Designing a minibinder for the cation transport regulator ChaB

A tryptophan on one of ChaB's helices is the landmark of this site, with a histidine and a lysine nearby and an acidic patch to one side. The binder has 77 residues in three helices, and meets the target with the first and third. All structures and outcomes here are computational predictions, and none has been measured in an experiment.

Target sequence: MPYKKTDDLPSAVKDNLPDHAQEIYMAAFNNAWEEYRNPEKRRDDASHEETAHRVAWAAVKNKYEKDEETGNWKKKSE

Starting binder: SKEAMIRHAYNMQSSVVRRARRRVHSRRSKEMLEDQLERGLRKMLAAPESEVENVALQALQELFDLAEKLEAEAAAQ

Co-folded model of the target and the binder:
């Protein structure tokens, strides 16, 4: 089920990502949830839930990277 | 229940590993995927019930990252 606000996100997202990255996760998850509601649109036999998490995680990593020295997530250099 | 949450999460994580194994060829890559799957399960079993969903999502994210890396390495060969 899609998330209505970032406070509804799983704690693994809320506790580990900065606020803007959480917004990205939620938007990408909700879009993927709606888009992949139809099994014919999925690339493989992955479940609707797995696909939405995969897309959301990929979207976050497009903009953010983990700082291995601090363990914190930071925006990628442009 | 904790057991039901772990079973659900493990099934999803196992599915990620199963698909990745079809796309990687080396024994080392396959072992790395299975080892990561086992580590995720151990973390979920050791976690208190209130943390299982958090641990499960982190394990799933780690599997996505590992699978992507190994599949890219396999495709480059």
């Amino acid at each position: 089920m899609p998330y209505k606000k970032t406070d509804d996100l799983p704690s693994a997202v809320k506790d580990n990502l900065p606020d803007h990255a959480q917004e990205i996760y939620m938007a990408a998850f909700n879009n993927a949830w709606e888009e992949y509601r139809n099994p014919e649109k999925r690339r493989d036999d992955a479940s609707h839930e797995e696909t939405a998490h995969r897309v959301a995680w990929a979207a976050v990593k497009n903009k953010y990277e983990k700082d291995e020295e601090t363990g914190n997530w930071k925006k990628k250099s442009e | 229940s904790k057991e039901a949450m772990i079973r659900h999460a493990y099934n999803m994580q196992s599915s990620v590993v199963r698909r990745a194994r079809r796309r990687v060829h080396s024994r080392r890559s396959k072992e790395m995927l299975e080892d990561q799957l086992e580590r995720g399960l151990r973390k979920m079993l050791a976690a208190p019930e209130s943390e299982v969903e958090n641990v499960a999502l982190q394990a799933l994210q780690e599997l996505f990252d590992l699978a992507e890396k190994l599949e890219a390495e396999a495709a480059a060969q």

Each variant is compared with the parent sequence, the best design up to that point. Edited residues always belong to the binder.

1. What happens with Gln61 to Met and Phe64 to Tyr? Both lie on helix 3, where Gln61 touches the target's Trp57 and Phe64 nestles among its Glu50, His53, Arg54 and Trp57. The variant scores far below the parent sequence, and cannot be placed reliably. Tyrosine's hydroxyl may crowd that niche, though either edit could be responsible.

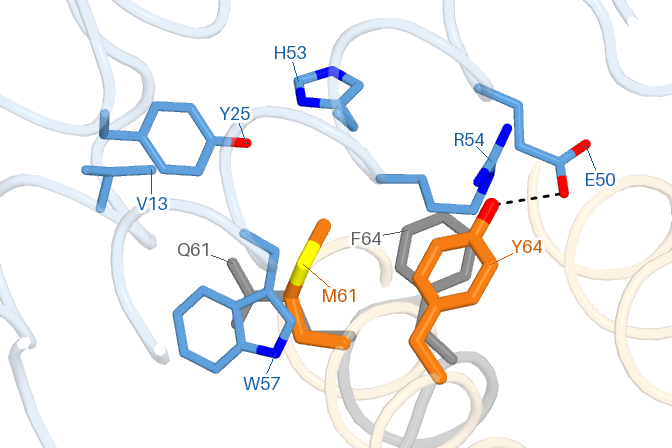
Phe64 to Tyr and Gln61 to Met near the target's His53 and Trp57, with old side chains gray, new ones orange and target residues blue. Throughout, dashed lines are the polar contacts of just the one model drawn; a bond that most other predictions lack is treated as absent in the text.

2. How do Arg23 to Leu, Leu60 to Glu and Phe64 to Ile fare? Arg23 has no lasting contact, while Leu60 and Phe64 share the target's His53. This is a much poorer predicted binder, with no dependable arrangement. Adding a charge and removing a ring may both spoil the fit around the histidine.

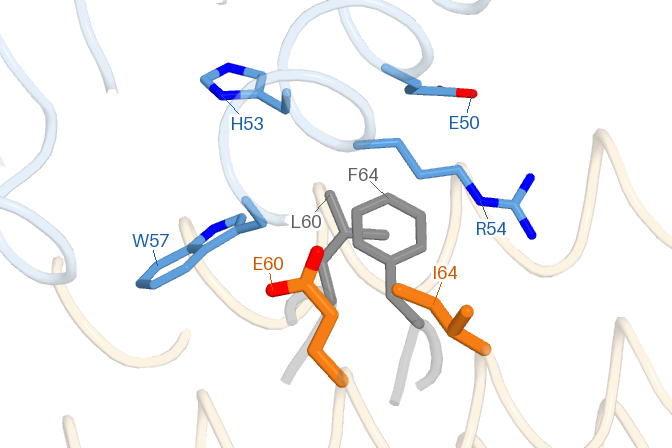
Phe64 to Ile and Leu60 to Glu beside the target's His53 and Trp57.

3. What about Ser15 to Lys with Asn54 to Met? Ser15 grazes the target's Glu50; Asn54 touches its Ser11 and hydrogen-bonds to its Ala12 backbone. The pair is predicted to diminish binding sharply. Lys15 reaches the target's Asp45 without forming a salt bridge, and Met54 retains only a nonpolar contact with Ala12. Either the long lysine or the looser fit at 54 could be the cause.

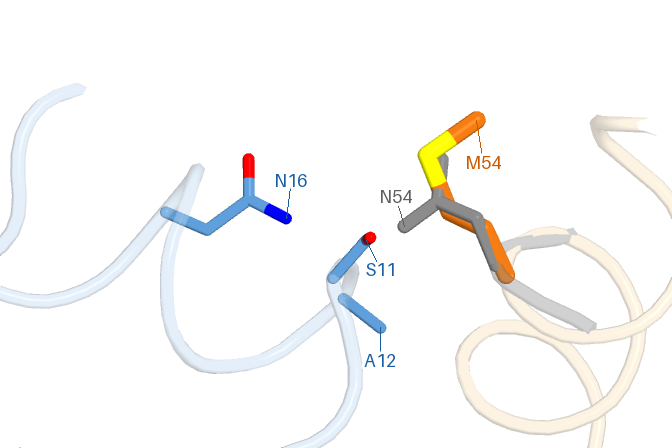
Asn54 to Met by the target's Ser11, Ala12 and Asn16.

4. What follows from Arg19 to Val, Gln58 to Tyr and Glu68 to Trp? Arg19 forms salt bridges with the target's Asp44, Asp45 and Glu50, Gln58 brushes its Ala12 and Asn16, and Glu68 pairs with its Lys61. The variant scores below the parent sequence. Val19 merely touches Asp44, Tyr58 hydrogen-bonds to Asn16, Trp68 meets the target's Trp57 and Ala58, and the binder's Ser15 gains a hydrogen bond to Glu50. These gains probably fail to repay the lost charge pairs.

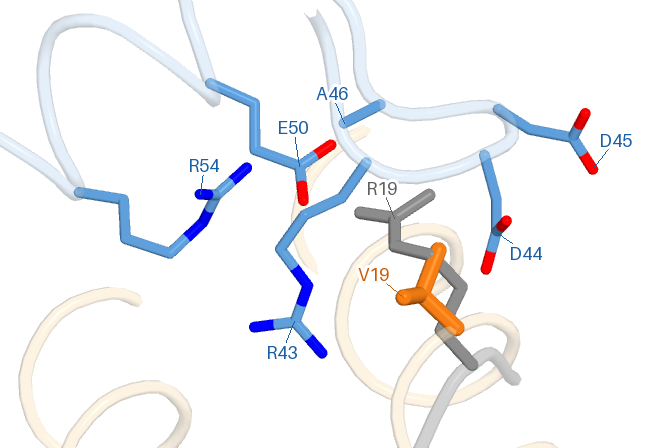
Arg19 to Val facing the target's Asp44, Asp45 and Glu50.

5. How does the complex respond to Arg19 to Glu, Leu57 to Phe and Phe64 to Val? Arg19 serves the acidic patch, Leu57 rests against the target's Pro10, Ala12 and His53, and Phe64 fills its niche. The edits are predicted to destabilize the complex severely, leaving its geometry uncertain. Glutamate facing acids is a likely liability, but the size changes may matter too.

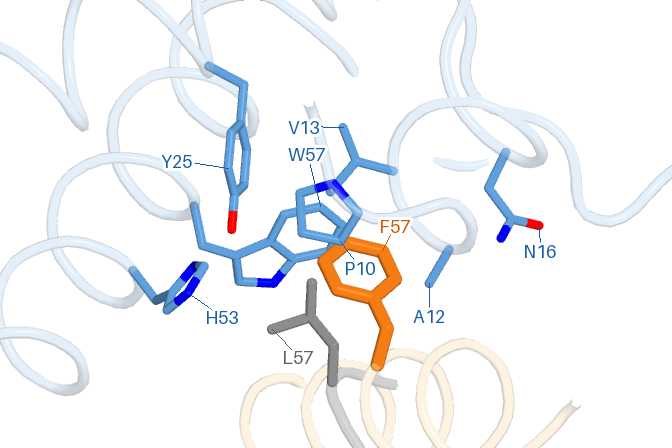
Leu57 to Phe near the target's Pro10, Ala12 and His53.

6. What do Met12 to Ala, Leu60 to Asp and Glu68 to Leu do? The original residues meet the target at Glu49 and Glu50, at His53, and at Lys61, respectively. The result is a far poorer predicted binder. It sits differently, and none of the new residues keeps a stable contact, perhaps because three supports vanish together.

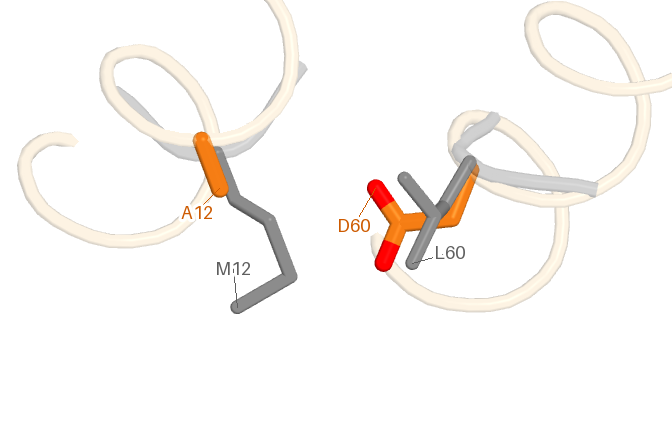
Met12 to Ala and Leu60 to Asp, with the old binder laid onto the new pose and no target residue close enough to draw.

7. What comes of Asn54 to Ser and Phe64 to Asp? Asn54 holds the target's Ser11 and Ala12, and Phe64 lies between its Glu50 and Trp57. The variant scores well below the parent sequence and finds no reliable placement. Aspartate removes the ring and may repel Glu50, although serine's share is unknown.

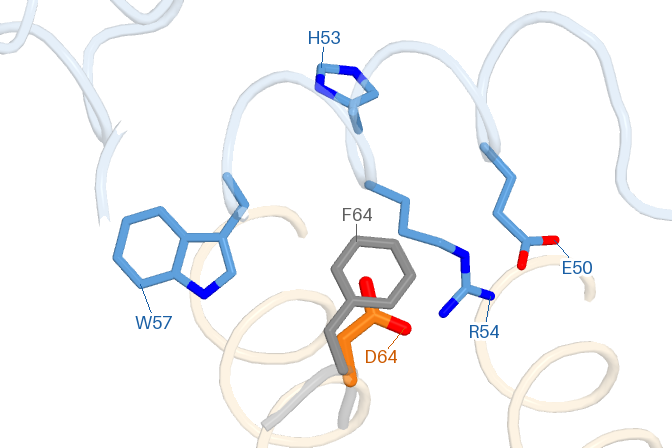
Phe64 to Asp by the target's Glu50, His53, Arg54 and Trp57, with the variant laid onto the earlier pose.

8. And Arg19 to Asn, Leu57 to Tyr and Phe64 to Ala? These positions contact the target's acidic patch, its Pro10 region and its Trp57 niche, respectively. The edits are predicted to diminish binding greatly, and no trustworthy structure emerges. Lost charge, crowding at 57 and a cavity at 64 are all plausible causes.

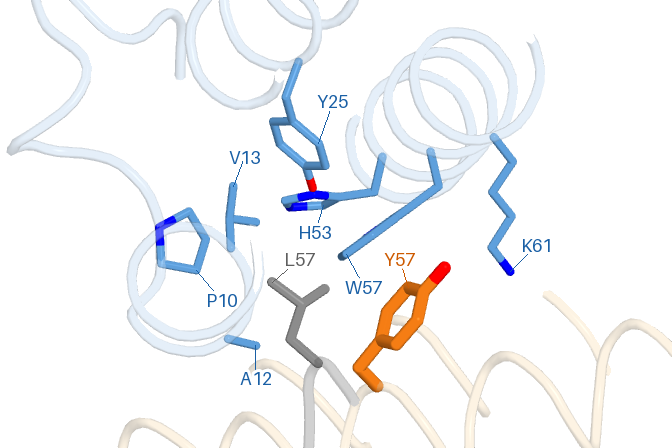
Leu57 to Tyr near the target's Pro10, Ala12 and His53.

9. What is the effect of Gln58 to Asn and Asp65 to Glu? Gln58 is marginal to the interface, whereas Asp65 hydrogen-bonds to the target's Trp57 and forms a salt bridge with its Lys61. The variant scores far lower, with its position unresolved. Glutamate keeps the charge but may overshoot those partners; Asn58, a weak helix former, could also contribute.

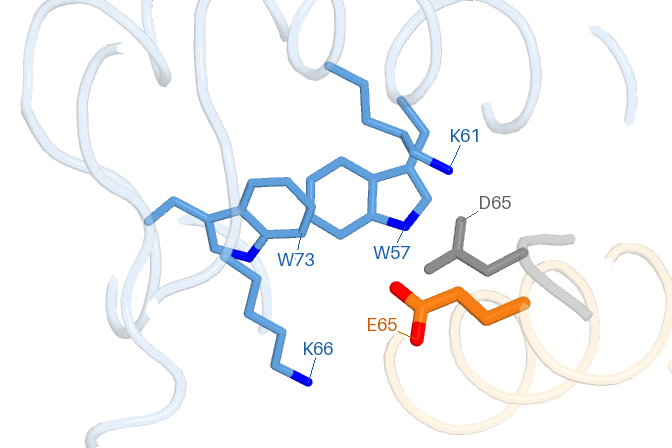
Asp65 to Glu beside the target's Trp57 and Lys61.

10. Do Met32 to Glu and Glu34 to Leu matter? Both sit on helix 2, without lasting target contacts. The variant scores above the parent sequence and replaces it. Neither new residue engages the target, and the binder's Arg19 loses its salt bridge to the target's Asp44, so the contacts do not explain the gain.

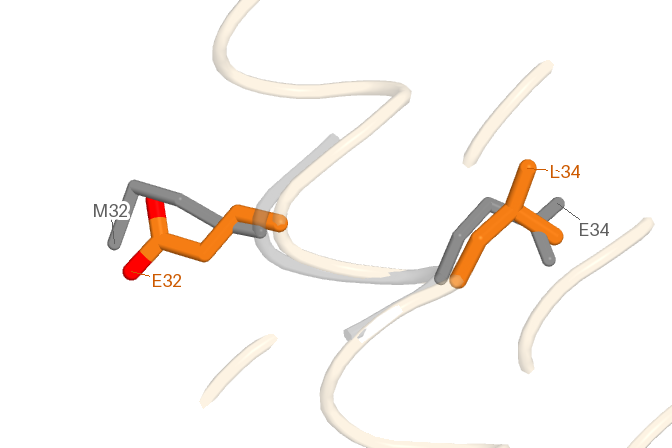
Met32 to Glu and Glu34 to Leu, with no target residue near enough to draw.

11. Where do Arg23 to His, Gln58 to Asn and Leu60 to Ser lead? Of the three old residues, only Leu60 has a firm partner, the target's His53. This is a much poorer predicted binder, lacking a credible placement. Serine may leave the histidine uncovered, but Asn58 is again a suspect.

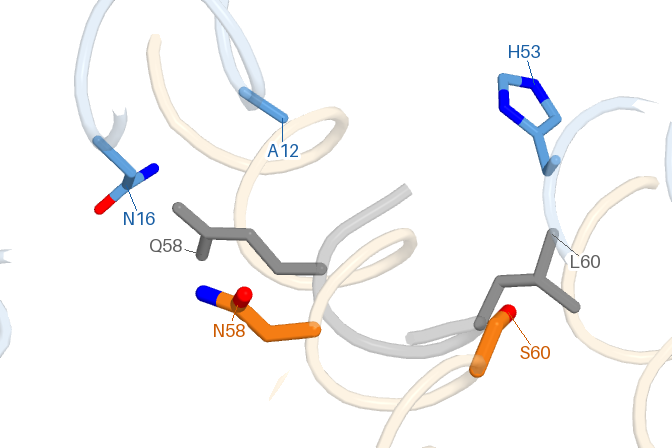
Gln58 to Asn and Leu60 to Ser near the target's Ala12, Asn16 and His53.

12. What does Asp65 to His do alone? The aspartate links the target's Trp57 and Lys61. The edit is predicted to destabilize the complex greatly, and the binder can no longer be located with confidence. Together with the Glu65 variant, this suggests that both negative charge and short reach count here.

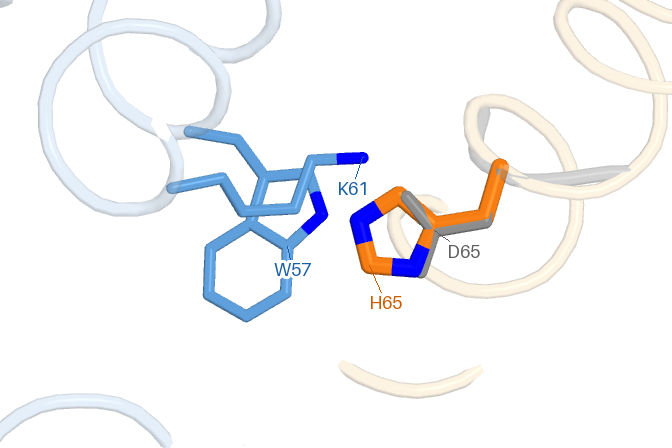
Asp65 to His by the target's Trp57 and Lys61, with the variant laid onto the earlier pose.

13. What about Gln61 to Phe alone? The glutamine touches only the target's Trp57. This edit is predicted to boost binding and is carried forward. Phe61 contacts the target's Val13 and Tyr25 as well as Trp57, and the binder's Arg19 regains its bridge to Asp44. The ring probably fills a hydrophobic hollow; methionine, tried only alongside Tyr64, offers no clean comparison.

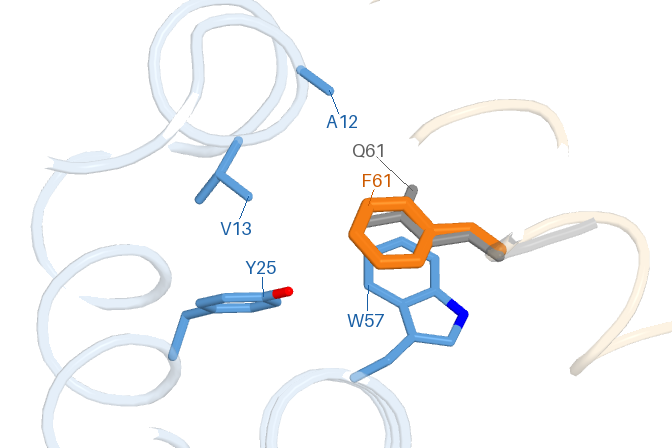
Gln61 to Phe among the target's Val13, Tyr25 and Trp57.

14. How do Gln13 to Leu, Leu41 to Lys and Ala59 to Phe turn out? There is one on each helix, and none of the old residues holds the target. The variant is a better predicted binder and becomes the parent sequence. The replacements make no lasting target contacts either. They might steady the binder's fold, but none can be singled out.

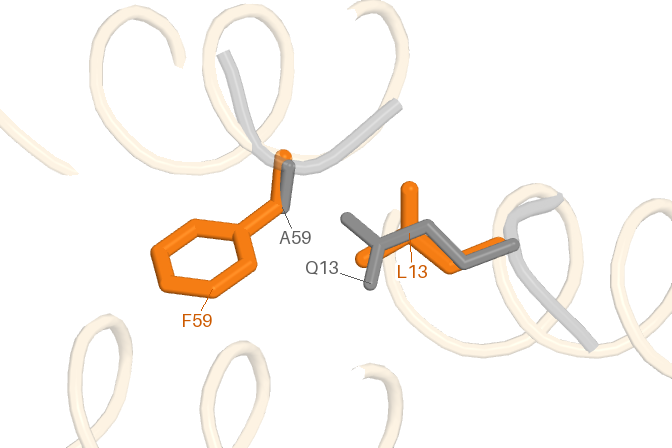
Gln13 to Leu and Ala59 to Phe, with no target residue within drawing range.

15. What does Asn54 to Glu change? The asparagine now hydrogen-bonds to both the target's Ser11 and its Ala12 backbone. The variant scores about level with the parent sequence, which is retained. Glu54 still touches both residues, but loses the hydrogen bonds and approaches the target's like-charged Asp15. Those bonds therefore seem dispensable.

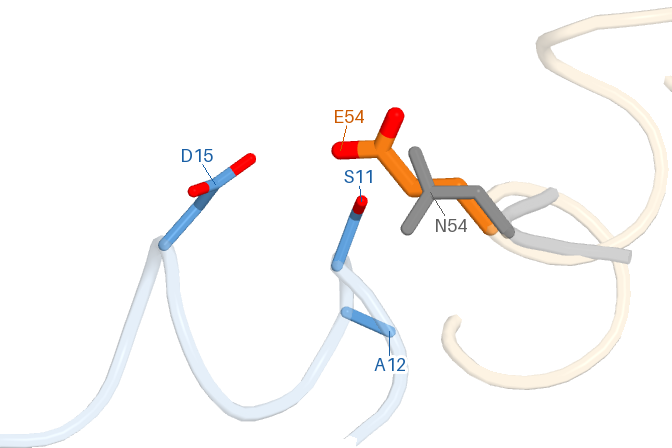
Asn54 to Glu near the target's Ser11, Ala12 and Asp15.

16. What results from Asn54 to Thr, Leu60 to Ile and Glu68 to Tyr? The old residues engage the target's Ser11 and Ala12, its His53 and its Lys61, respectively. The combination is predicted to diminish binding heavily. Thr54 touches only Ala12, while Ile60 and Tyr68 lose steady contact. The summed losses probably matter, and branching near the backbone in threonine and isoleucine may also strain helix 3.

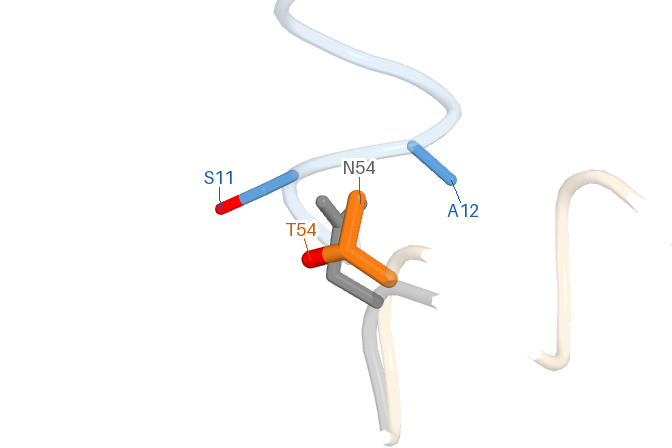
Asn54 to Thr beside the target's Ser11 and Ala12.

The best design is variant 14, which scores far above the start and has a confidently predicted interface. It carries Gln13 to Leu, Met32 to Glu, Glu34 to Leu, Leu41 to Lys, Ala59 to Phe and Gln61 to Phe.

Final binder: SKEAMIRHAYNMLSSVVRRARRRVHSRRSKEELLDQLERGKRKMLAAPESEVENVALQFLFELFDLAEKLEAEAAAQ

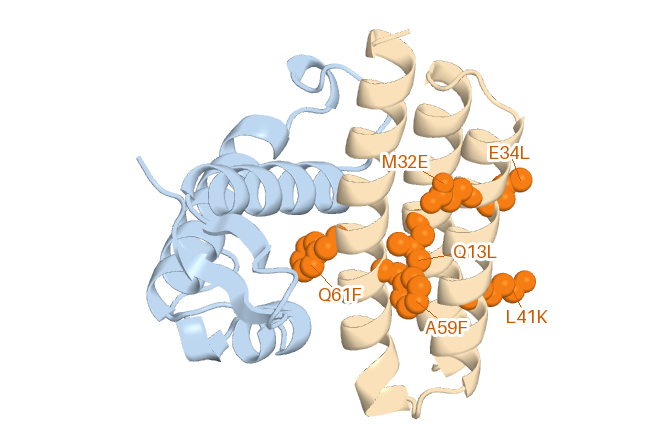
The final complex, with the target pale blue, the binder pale orange and side chains that differ from the start as orange spheres.

The predictions favor a hydrophobic face on binder helix 3: Phe61 against the target's Val13, Tyr25 and Trp57, Phe64 in the neighboring niche, and Leu57 and Leu60 around its His53. They also favor a short acid at binder position 65, linking the target's Trp57 and Lys61, with Glu68 as a second partner for that lysine. On helix 1, Arg19 suits the target's acidic patch, while His8, Met12 and Val16 cover its Glu49 and Glu50. Binder position 54 accepts asparagine or glutamate, both of which touch the target's Ser11 and Ala12.

The clearest thing to avoid is replacing Asp65. The predictions also disfavor giving up Phe64, Leu60 or the charges at 19 and 68, and putting rings at 57, though those changes appear only in combination with others.